Shaping a nanobody against Migration and invasion enhancer 1

The surface this nanobody covers on Migration and invasion enhancer 1, from Tephritidae, consists mainly of a helix and the strands beside it. The helix presents positive and polar side chains along with a methionine, while the strands mix acidic, basic and hydrophobic ones.

The target, possibly one domain of the protein: MENLNKISTAMGKSIQVDVEHCGLCAAHARQCRSLQKYIMNEQPDTDLVCRAGRRGSFEVVINGMLVHSKLQTQAFPSQDDILQRVKNVQAGLPPNYIKAENICTLM

The starting binder: QVQLVESGGGSVQAGGSLRLSCAASGSISNLAYTGWYRQAPGKQRELVAAIFSDGDTYYADFVKGRFTISRDNAKNTVYLQMNSLKPEDTAVYYCKAIVLSRGNGRYRDVYWGQGTQVTVSS

Folding the sequences together gives this model.
């Protein structure tokens, strides 16, 4: 019983990604599906769900932490950026963690 | 309470076919996602195929058109038709289902089956 609750993320625990997107726009739903397929293929232990919500939204939440807001930025997120944030959380790091070597290459 | 029961696994020779079934016990009304995963000995679990609430599908690159996922909503059952099987398809196959609560709540229920063995001999 306790072993099932403490099994590694590969068996019983996963990273939860919730994406709220505009319910009025087919394009937002397509963006969410595309992100969902990409993230879940790259990280099978990550469960991403798409939910229709506020007009103009594309809000990405990882384990309860908001990591991207289209309502605030007026832009869709980069899929690779979201993937990196999921990988950070998988490794026990903050979602916005950036390795020092990557800071230099982000010029 | 909902349980997923996989069936249809077994042993086949290379080039053969199997159809896996993932049947949900009980009534599920808001099925957002059903995916088939596999895990071979000594390897990490990997996504094989998925079907979403709107009927859209996804297949991993290694499937290369050999597998087809489908859903029968009346039976709460998802199928994986596996054709042209290769020895490297040997693994335990698991289904996962994600069921959303009604409305905009954050609640989701994640269910895993216990797995069904697929063995493909050369």
């Amino acid at each position: 019983m306790e072993n099932l609750n403490k099994i590694s993320t590969a068996m019983g625990k996963s990273i939860q990604v919730d994406v709220e997107h505009c319910g009025l726009c087919a394009a937002h739903a397509r963006q969410c599906r595309s992100l969902q397929k990409y993230i879940m293929n790259e990280q099978p232990d990550t469960d991403l769900v798409c939910r229709a919500g506020r007009r103009g939204s594309f809000e990405v939440v990882i384990n309860g932490m908001l990591v991207h807001s289209k309502l605030q930025t007026q832009a869709f997120p980069s899929q690779d950026d979201i993937l990196q944030r999921v990988k950070n959380v998988q490794a026990g790091l903050p979602p916005n963690y950036i390795k020092a070597e990557n800071i230099c290459t982000l010029m | 309470q909902v349980q997923l029961v996989e069936s249809g696994g077994g042993s086949v020779q290379a080039g053969g076919s199997l159809r896996l079934s993932c049947a949900a016990s009980g009534s599920i009304s808001n099925l957002a996602y059903t995916g088939w995963y596999r895990q071979a000995p000594g390897k990490q679990r990997e996504l094989v195929a998925a079907i979403f609430s709107d009927g859209d599908t996804y297949y991993a690159d290694f499937v290369k058109g050999r597998f087809t996922i489908s859903r029968d909503n009346a039976k709460n059952t998802v199928y994986l038709q596996m054709n042209s099987l290769k020895p490297e398809d040997t693994a335990v196959y698991y289904c996962k289902a994600i069921v959303l609560s009604r409305g905009n709540g954050r609640y989701r229920d994640v269910y895993w089956g216990q797995g069904t063995q697929v063995t493909v001999s050369s």

All structures and binding effects here come from computation, not measurement. Numbering runs sequentially along each chain and follows no antibody scheme. At the outset, the binder's CDR2 loop lies against the target helix at Arg33, Gln36, Lys37 and Asn41, and CDR3 reaches the target strands around Asp18, Asp47 and Val49. Each candidate makes one or more swaps in the running best, initially the starting binder. Swapped residues always belong to the binder, and the partners they touch belong to the target.

We begin with Arg108→Lys in CDR3. The arginine rests against Gln16 and Val49, hydrogen-bonds to the backbone of Val17 and Asp47, and forms a salt bridge with Asp18, though it lies near the positive Arg51. This candidate is predicted to underperform the running best by a wide margin. No reliable pose emerges. Lysine keeps the charge, but its single amino group probably cannot span the partners that arginine's broad guanidinium group reaches.

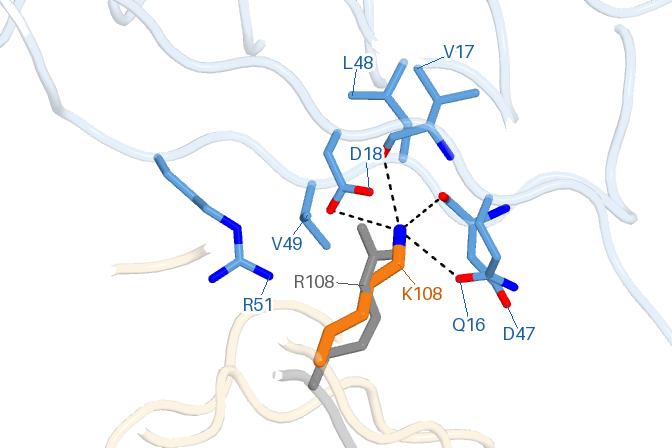
Arg108→Lys near the target's Val17, Asp18 and Asp47, with the old side chain gray, the new one orange and target residues blue. The close-ups each come from a single predicted structure, whose polar contacts are dashed; the text follows the consensus of the predictions, so the two can differ.

The next candidate combines Phe52→Trp and Ser53→Asp in CDR2 with Arg108→His. Phe52 lies against Arg33, Gln36 and Lys37, Ser53 grazes Arg33, and Arg108 holds its strand contacts. In the model, the combination seems to hurt badly. The binder's placement is uncertain. No swap can be blamed alone, although losing the arginine is a reasonable suspect.

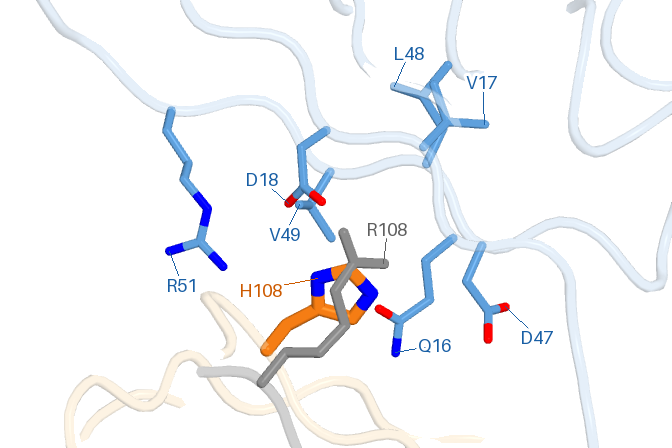
Arg108→His, overlaid on the earlier design's pose, near the target's Asp18, Asp47 and Val49.

Now take Phe52→Gln, Arg108→Asn and Val110→Asn. The first two positions contact the helix and strands as before, and Val110 in CDR3 only brushes Asp47. Swap in all three and the design ends up a far weaker predicted binder, with no dependable pose. Both sides of the interface lose a large side chain, so the causes cannot be separated.

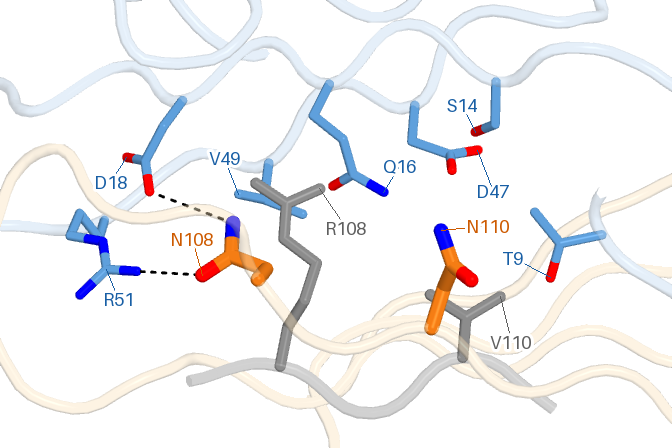
Arg108→Asn and Val110→Asn near the target's Gln16, Asp18 and Asp47.

Ile98→Thr alters a CDR3 residue whose hydrocarbon side chain sits against Asp47. The predicted outcome is a gain of affinity. Threonine keeps that contact and adds a hydrogen bond to Asp47, while the binder's Arg108 gains a salt bridge to the same aspartate. A hydroxyl likely suits a carboxylate neighbor better than hydrocarbon does. Thr98 enters the running best.

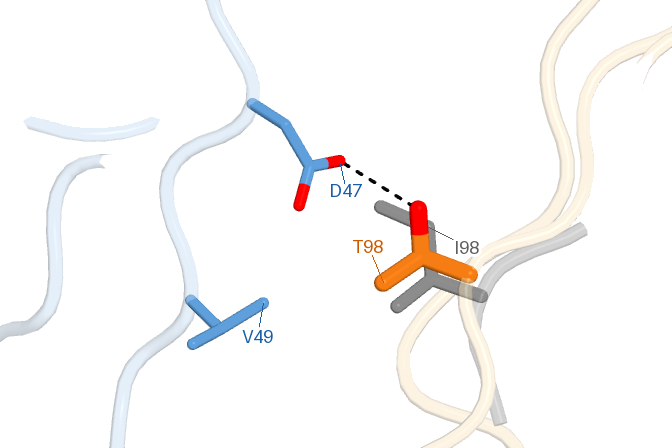
Ile98→Thr beside the target's Asp47 and Val49.

On this background comes Arg108→Lys, where the arginine now pairs with both Asp18 and Asp47. If we introduce it, we see much looser predicted binding. The model finds no trustworthy arrangement, suggesting that positive charge alone cannot replace arginine's network of bonds.

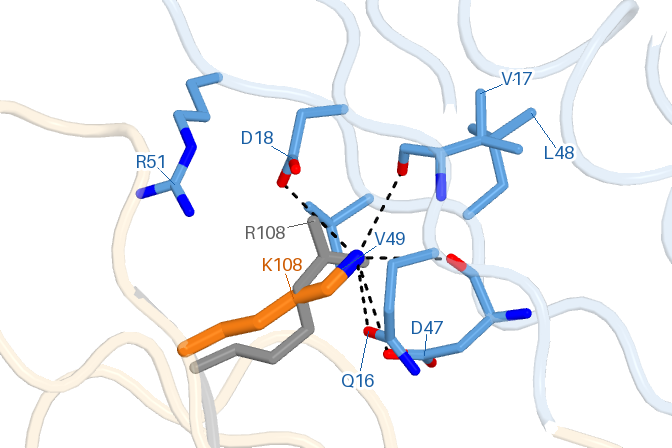
Arg108→Lys among the target's Val17, Asp18, Asp47 and Val49.

Gly105→Ser changes a CDR3 residue that, in the running best, only skims Arg51. With serine in place, predicted binding rises sharply. Its backbone hydrogen-bonds to Arg51, and the binder's Lys96 settles against Asp47, while its Leu100 loses touch with Arg51. Glycine made that backbone bond in the starting design, so the bond may not be the whole explanation; serine may also steady the loop. Ser105 is carried forward.

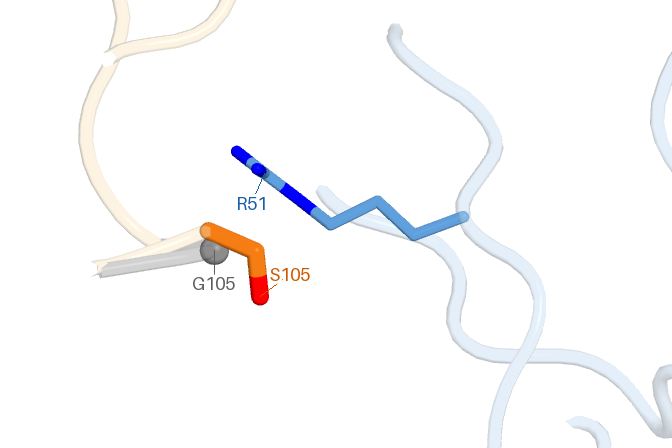
Gly105→Ser beside the target's Arg51.

Tyr107→Phe removes a hydroxyl from a CDR3 residue in marginal contact with Arg51. This candidate is predicted to roughly match the running best. Phenylalanine stays just as peripheral, so the hydroxyl apparently contributes little. Tyr107 remains.

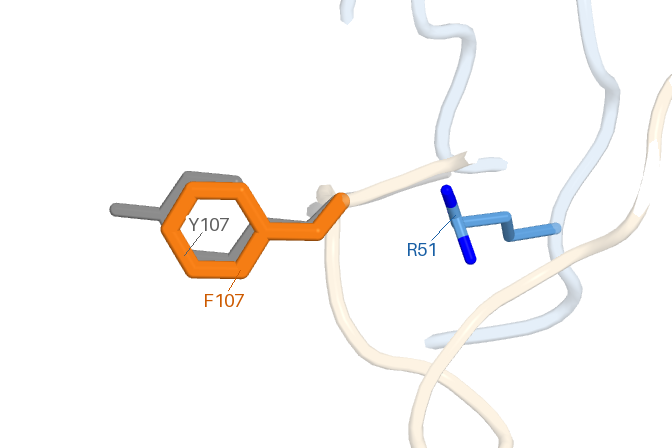
Tyr107→Phe near the target's Arg51.

Tyr33→Val shortens a CDR1 residue that lies against Met40 and hydrogen-bonds to Asp47. The change seems to do almost nothing to computed binding. Valine only brushes Gln36 and Met40, and the binder also loses hydrogen bonds from Thr57 to Lys37, Tyr58 to Asn41 and Arg106 to Arg51. The contacts do not explain why these losses cost so little. The running best keeps Tyr33.

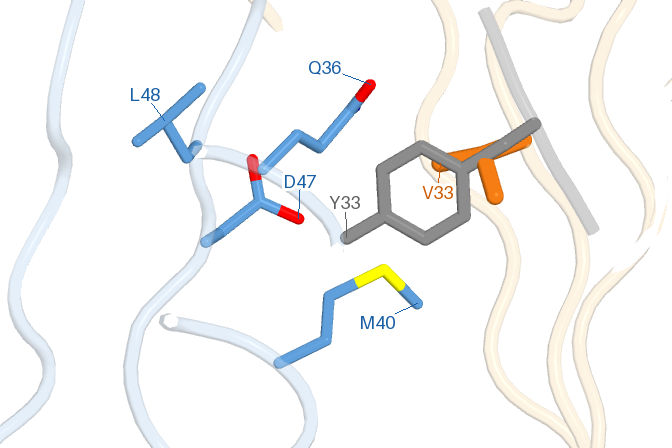
Tyr33→Val near the target's Gln36, Met40 and Asp47.

Thr98→Lys replaces the threonine that touches and hydrogen-bonds to Asp47. Swap it in and the design is expected to be a much weaker binder. No convincing pose is found. Although lysine complements the aspartate's charge, it is long, and the binder's Lys96 and Arg108 already attend that residue, so crowding and repulsion are plausible.

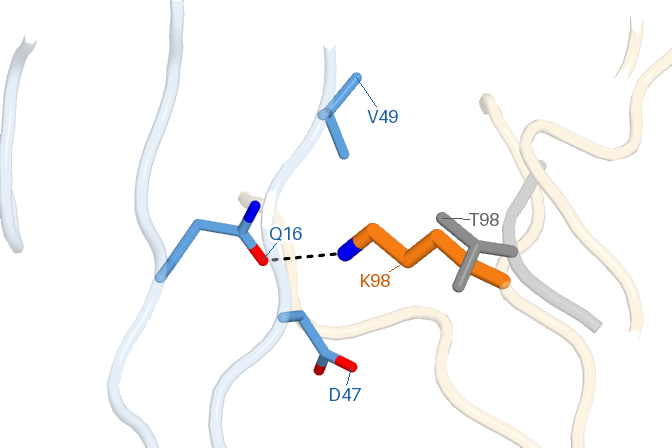
Thr98→Lys near the target's Gln16, Asp47 and Val49.

Tyr33→Glu exchanges the ring that meets Met40 and Asp47 for an acid. The predicted outcome is a large loss of affinity, and the binder cannot be placed with confidence. Since valine is tolerated, the missing ring is an unlikely cause. More probably, a negative charge fits poorly between a methionine and an aspartate.

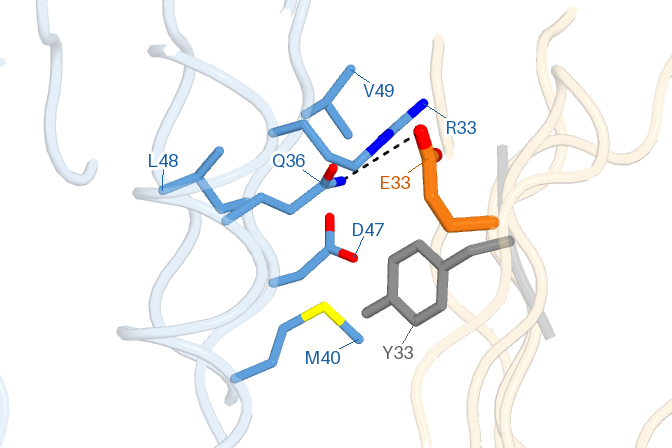
Tyr33→Glu near the target's Met40, Asp47 and Leu48.

Tyr58→Glu alters a CDR2 residue that leans on Lys37 and Asn41 and hydrogen-bonds to the latter. If we introduce it, predicted binding holds about steady. Glutamate retains the Lys37 contact and the Asn41 bond. The binder's Ala50 gains contact with Met40, while its Arg106 loses a backbone bond to Arg51. An acid is probably acceptable here because its neighbors are positive or polar. The swap is not adopted.

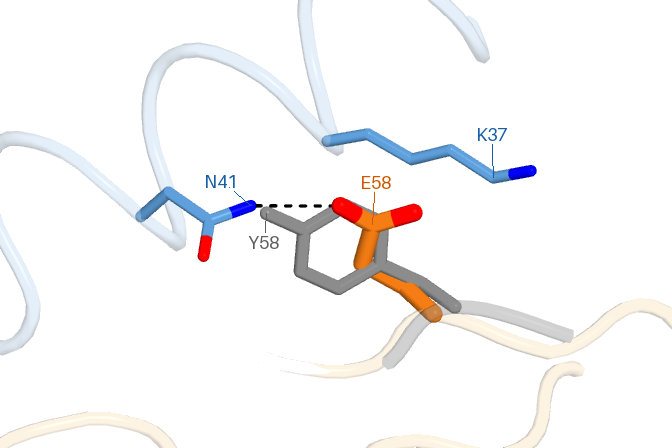
Tyr58→Glu beside the target's Lys37 and Asn41.

Ala32→Phe enlarges a CDR1 residue that makes only glancing contact with Val49. With phenylalanine in place, computed binding falls steeply, and no pose is well supported. The ring likely needs more room than exists against the target strand.

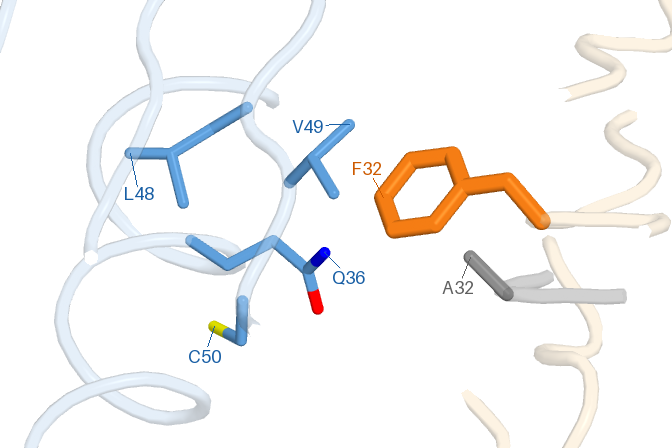
Ala32→Phe near the target's Leu48, Val49 and Cys50.

Asp54→Tyr replaces a CDR2 residue that forms a salt bridge with Arg33. This candidate is predicted to fall far short of the running best. Tyrosine lies against Arg33 and hydrogen-bonds to Gln36, but the pose shifts. The binder's Phe52 and Asp56 both lose Arg33, and its Tyr37 loses Pro44. New contacts from the binder's Leu100 to Arg51 and Arg108 to Asp47 apparently cannot make up for the lost charge pairing.

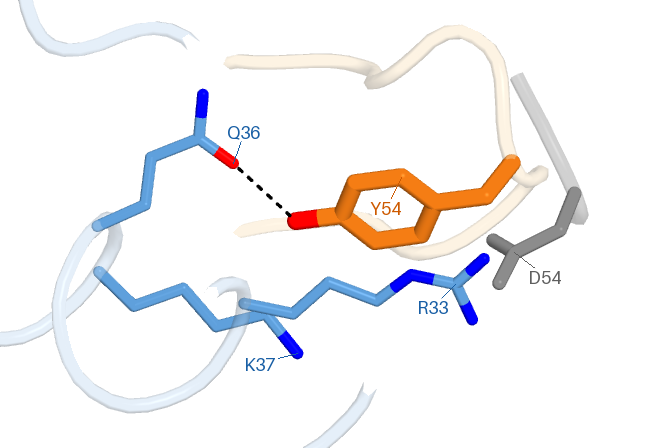
Asp54→Tyr near the target's Arg33, Gln36 and Lys37.

Next is Arg108→Lys with Ser105 present, the arginine still bridging Asp18 and Asp47 and bonding to the strand backbone. The change seems to hurt modelled binding severely. Lysine touches Gln16, Asp47 and Val49 and hydrogen-bonds to Gln16, but makes neither the salt bridges nor the backbone bonds. The binder's Lys96 and Thr98 also fit less closely against Asp47. Arginine's shape thus appears to organize this whole patch.

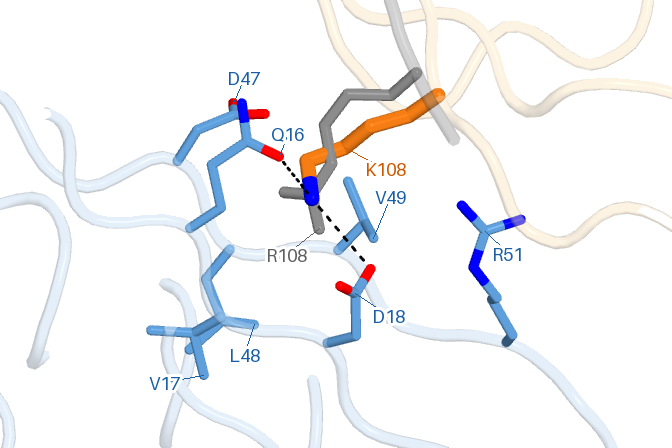
Arg108→Lys among the target's Gln16, Asp18, Asp47 and Val49.

Asp56→Trp changes the CDR2 residue that forms salt bridges with both Arg33 and Lys37. Swap it in and the design ends up a far weaker predicted binder, without a credible pose. A bulky neutral ring presumably cannot stand in for a small acid serving two positive charges.

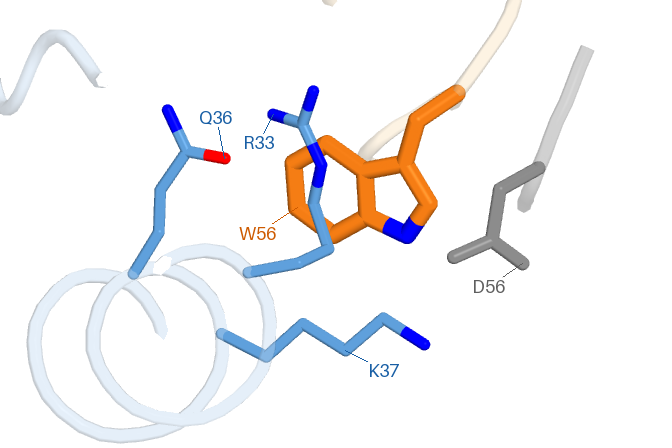
Asp56→Trp near the target's Arg33, Gln36 and Lys37.

Thr57→Gly strips the side chain from a CDR2 residue whose backbone hydrogen-bonds to Lys37. The predicted outcome is a loss of affinity, clear but not drastic. Glycine hardly reaches Lys37. It has the same backbone bonding groups, so added flexibility may be what lets the bond slip.

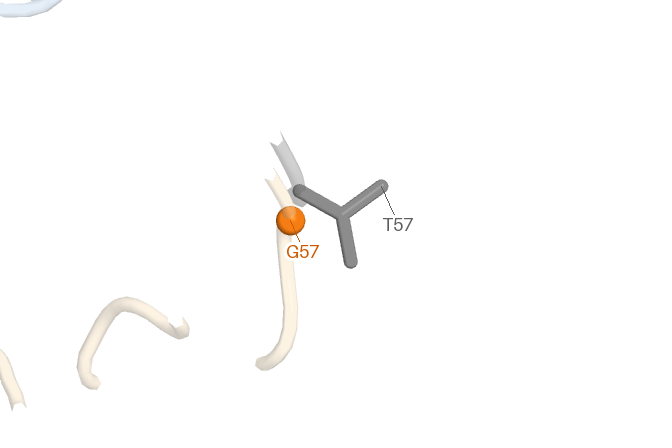
Thr57→Gly, with no target residue close enough to be drawn.

Asp56→Leu, Tyr58→Thr and Ser105→Val come together. The old residues supply, respectively, salt bridges to Arg33 and Lys37, contacts with Lys37 and Asn41, and a backbone bond to Arg51. If we introduce the set, we see much looser predicted binding and no settled pose. Losing Asp56 could be enough, given the tryptophan result, but the other swaps may contribute.

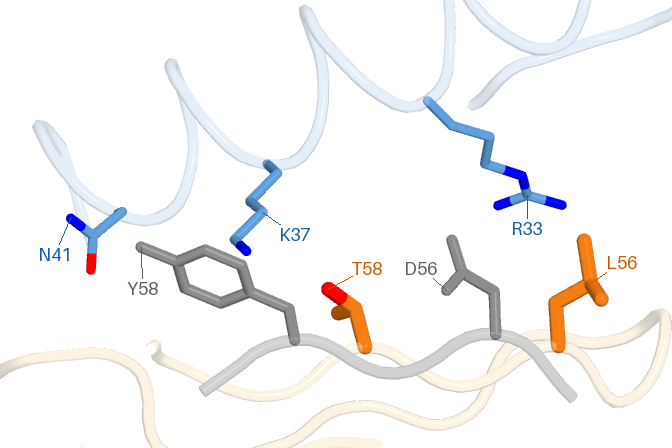
Tyr58→Thr and Asp56→Leu near the target's Arg33, Lys37 and Asn41.

Another candidate joins Phe52→Trp, Tyr58→Phe and Ser105→Arg. Phe52 lies against Arg33, Gln36, Lys37 and Met40, Tyr58 touches Lys37 and hydrogen-bonds to Asn41, and Ser105 bonds to Arg51. With these in place, predicted binding rises. Tryptophan gives up Met40 but keeps the other three partners and adds a hydrogen bond to Gln36. Phe58 covers Lys37 and Asn41 without a hydrogen bond. Arg105 finds no lasting partner, and the binder's Arg106 loses its backbone bond to Arg51. The new Gln36 bond is a plausible source of the gain, but no swap is isolated. All three join the running best.

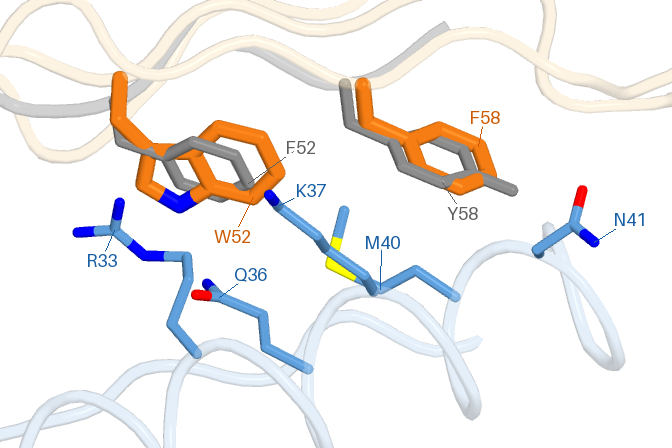
Phe52→Trp and Tyr58→Phe against the target's Arg33, Gln36, Lys37 and Asn41.

Asp54→Asn exchanges the acid paired with Arg33 for an amide of similar size. This candidate is predicted to underperform the running best greatly, and its placement is unresolved. Taken with the tyrosine result, this suggests that the negative charge itself matters.

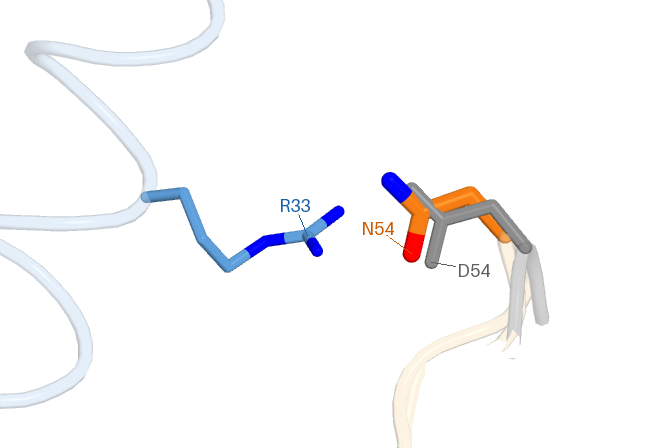
Asp54→Asn, overlaid on the earlier design's pose, beside the target's Arg33.

The best design overall carries Phe52→Trp, Tyr58→Phe, Ile98→Thr and Gly105→Arg, the last reached by way of serine. It is predicted to bind far better than the start, with a confidently modelled interface.

Its sequence: QVQLVESGGGSVQAGGSLRLSCAASGSISNLAYTGWYRQAPGKQRELVAAIWSDGDTFYADFVKGRFTISRDNAKNTVYLQMNSLKPEDTAVYYCKATVLSRGNRRYRDVYWGQGTQVTVSS

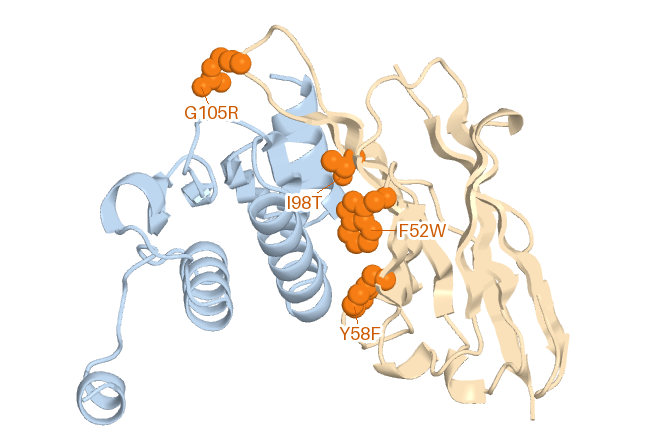
The final complex, with the target pale blue, the binder pale orange and side chains that differ from the start as orange spheres.

The predictions favor a binder that meets two oppositely charged patches. On the helix, the target's Arg33 and Lys37 call for aspartates at binder positions 54 and 56, with an aromatic ring at 52 and threonine rather than glycine at 57. On the strands, the target's Asp18 and Asp47 and the nearby backbone call for arginine specifically at binder position 108. A small hydroxyl-bearing residue at 98 suits the target's Asp47, which also pairs with the binder's Lys96. Binder positions 33, 58 and 107 allow some variation, and position 105 need not keep a target contact. The models advise against replacing Arg108, even with lysine, neutralizing either CDR2 aspartate, or giving the binder a bulky ring at 32, an acid at 33 or a lysine at 98.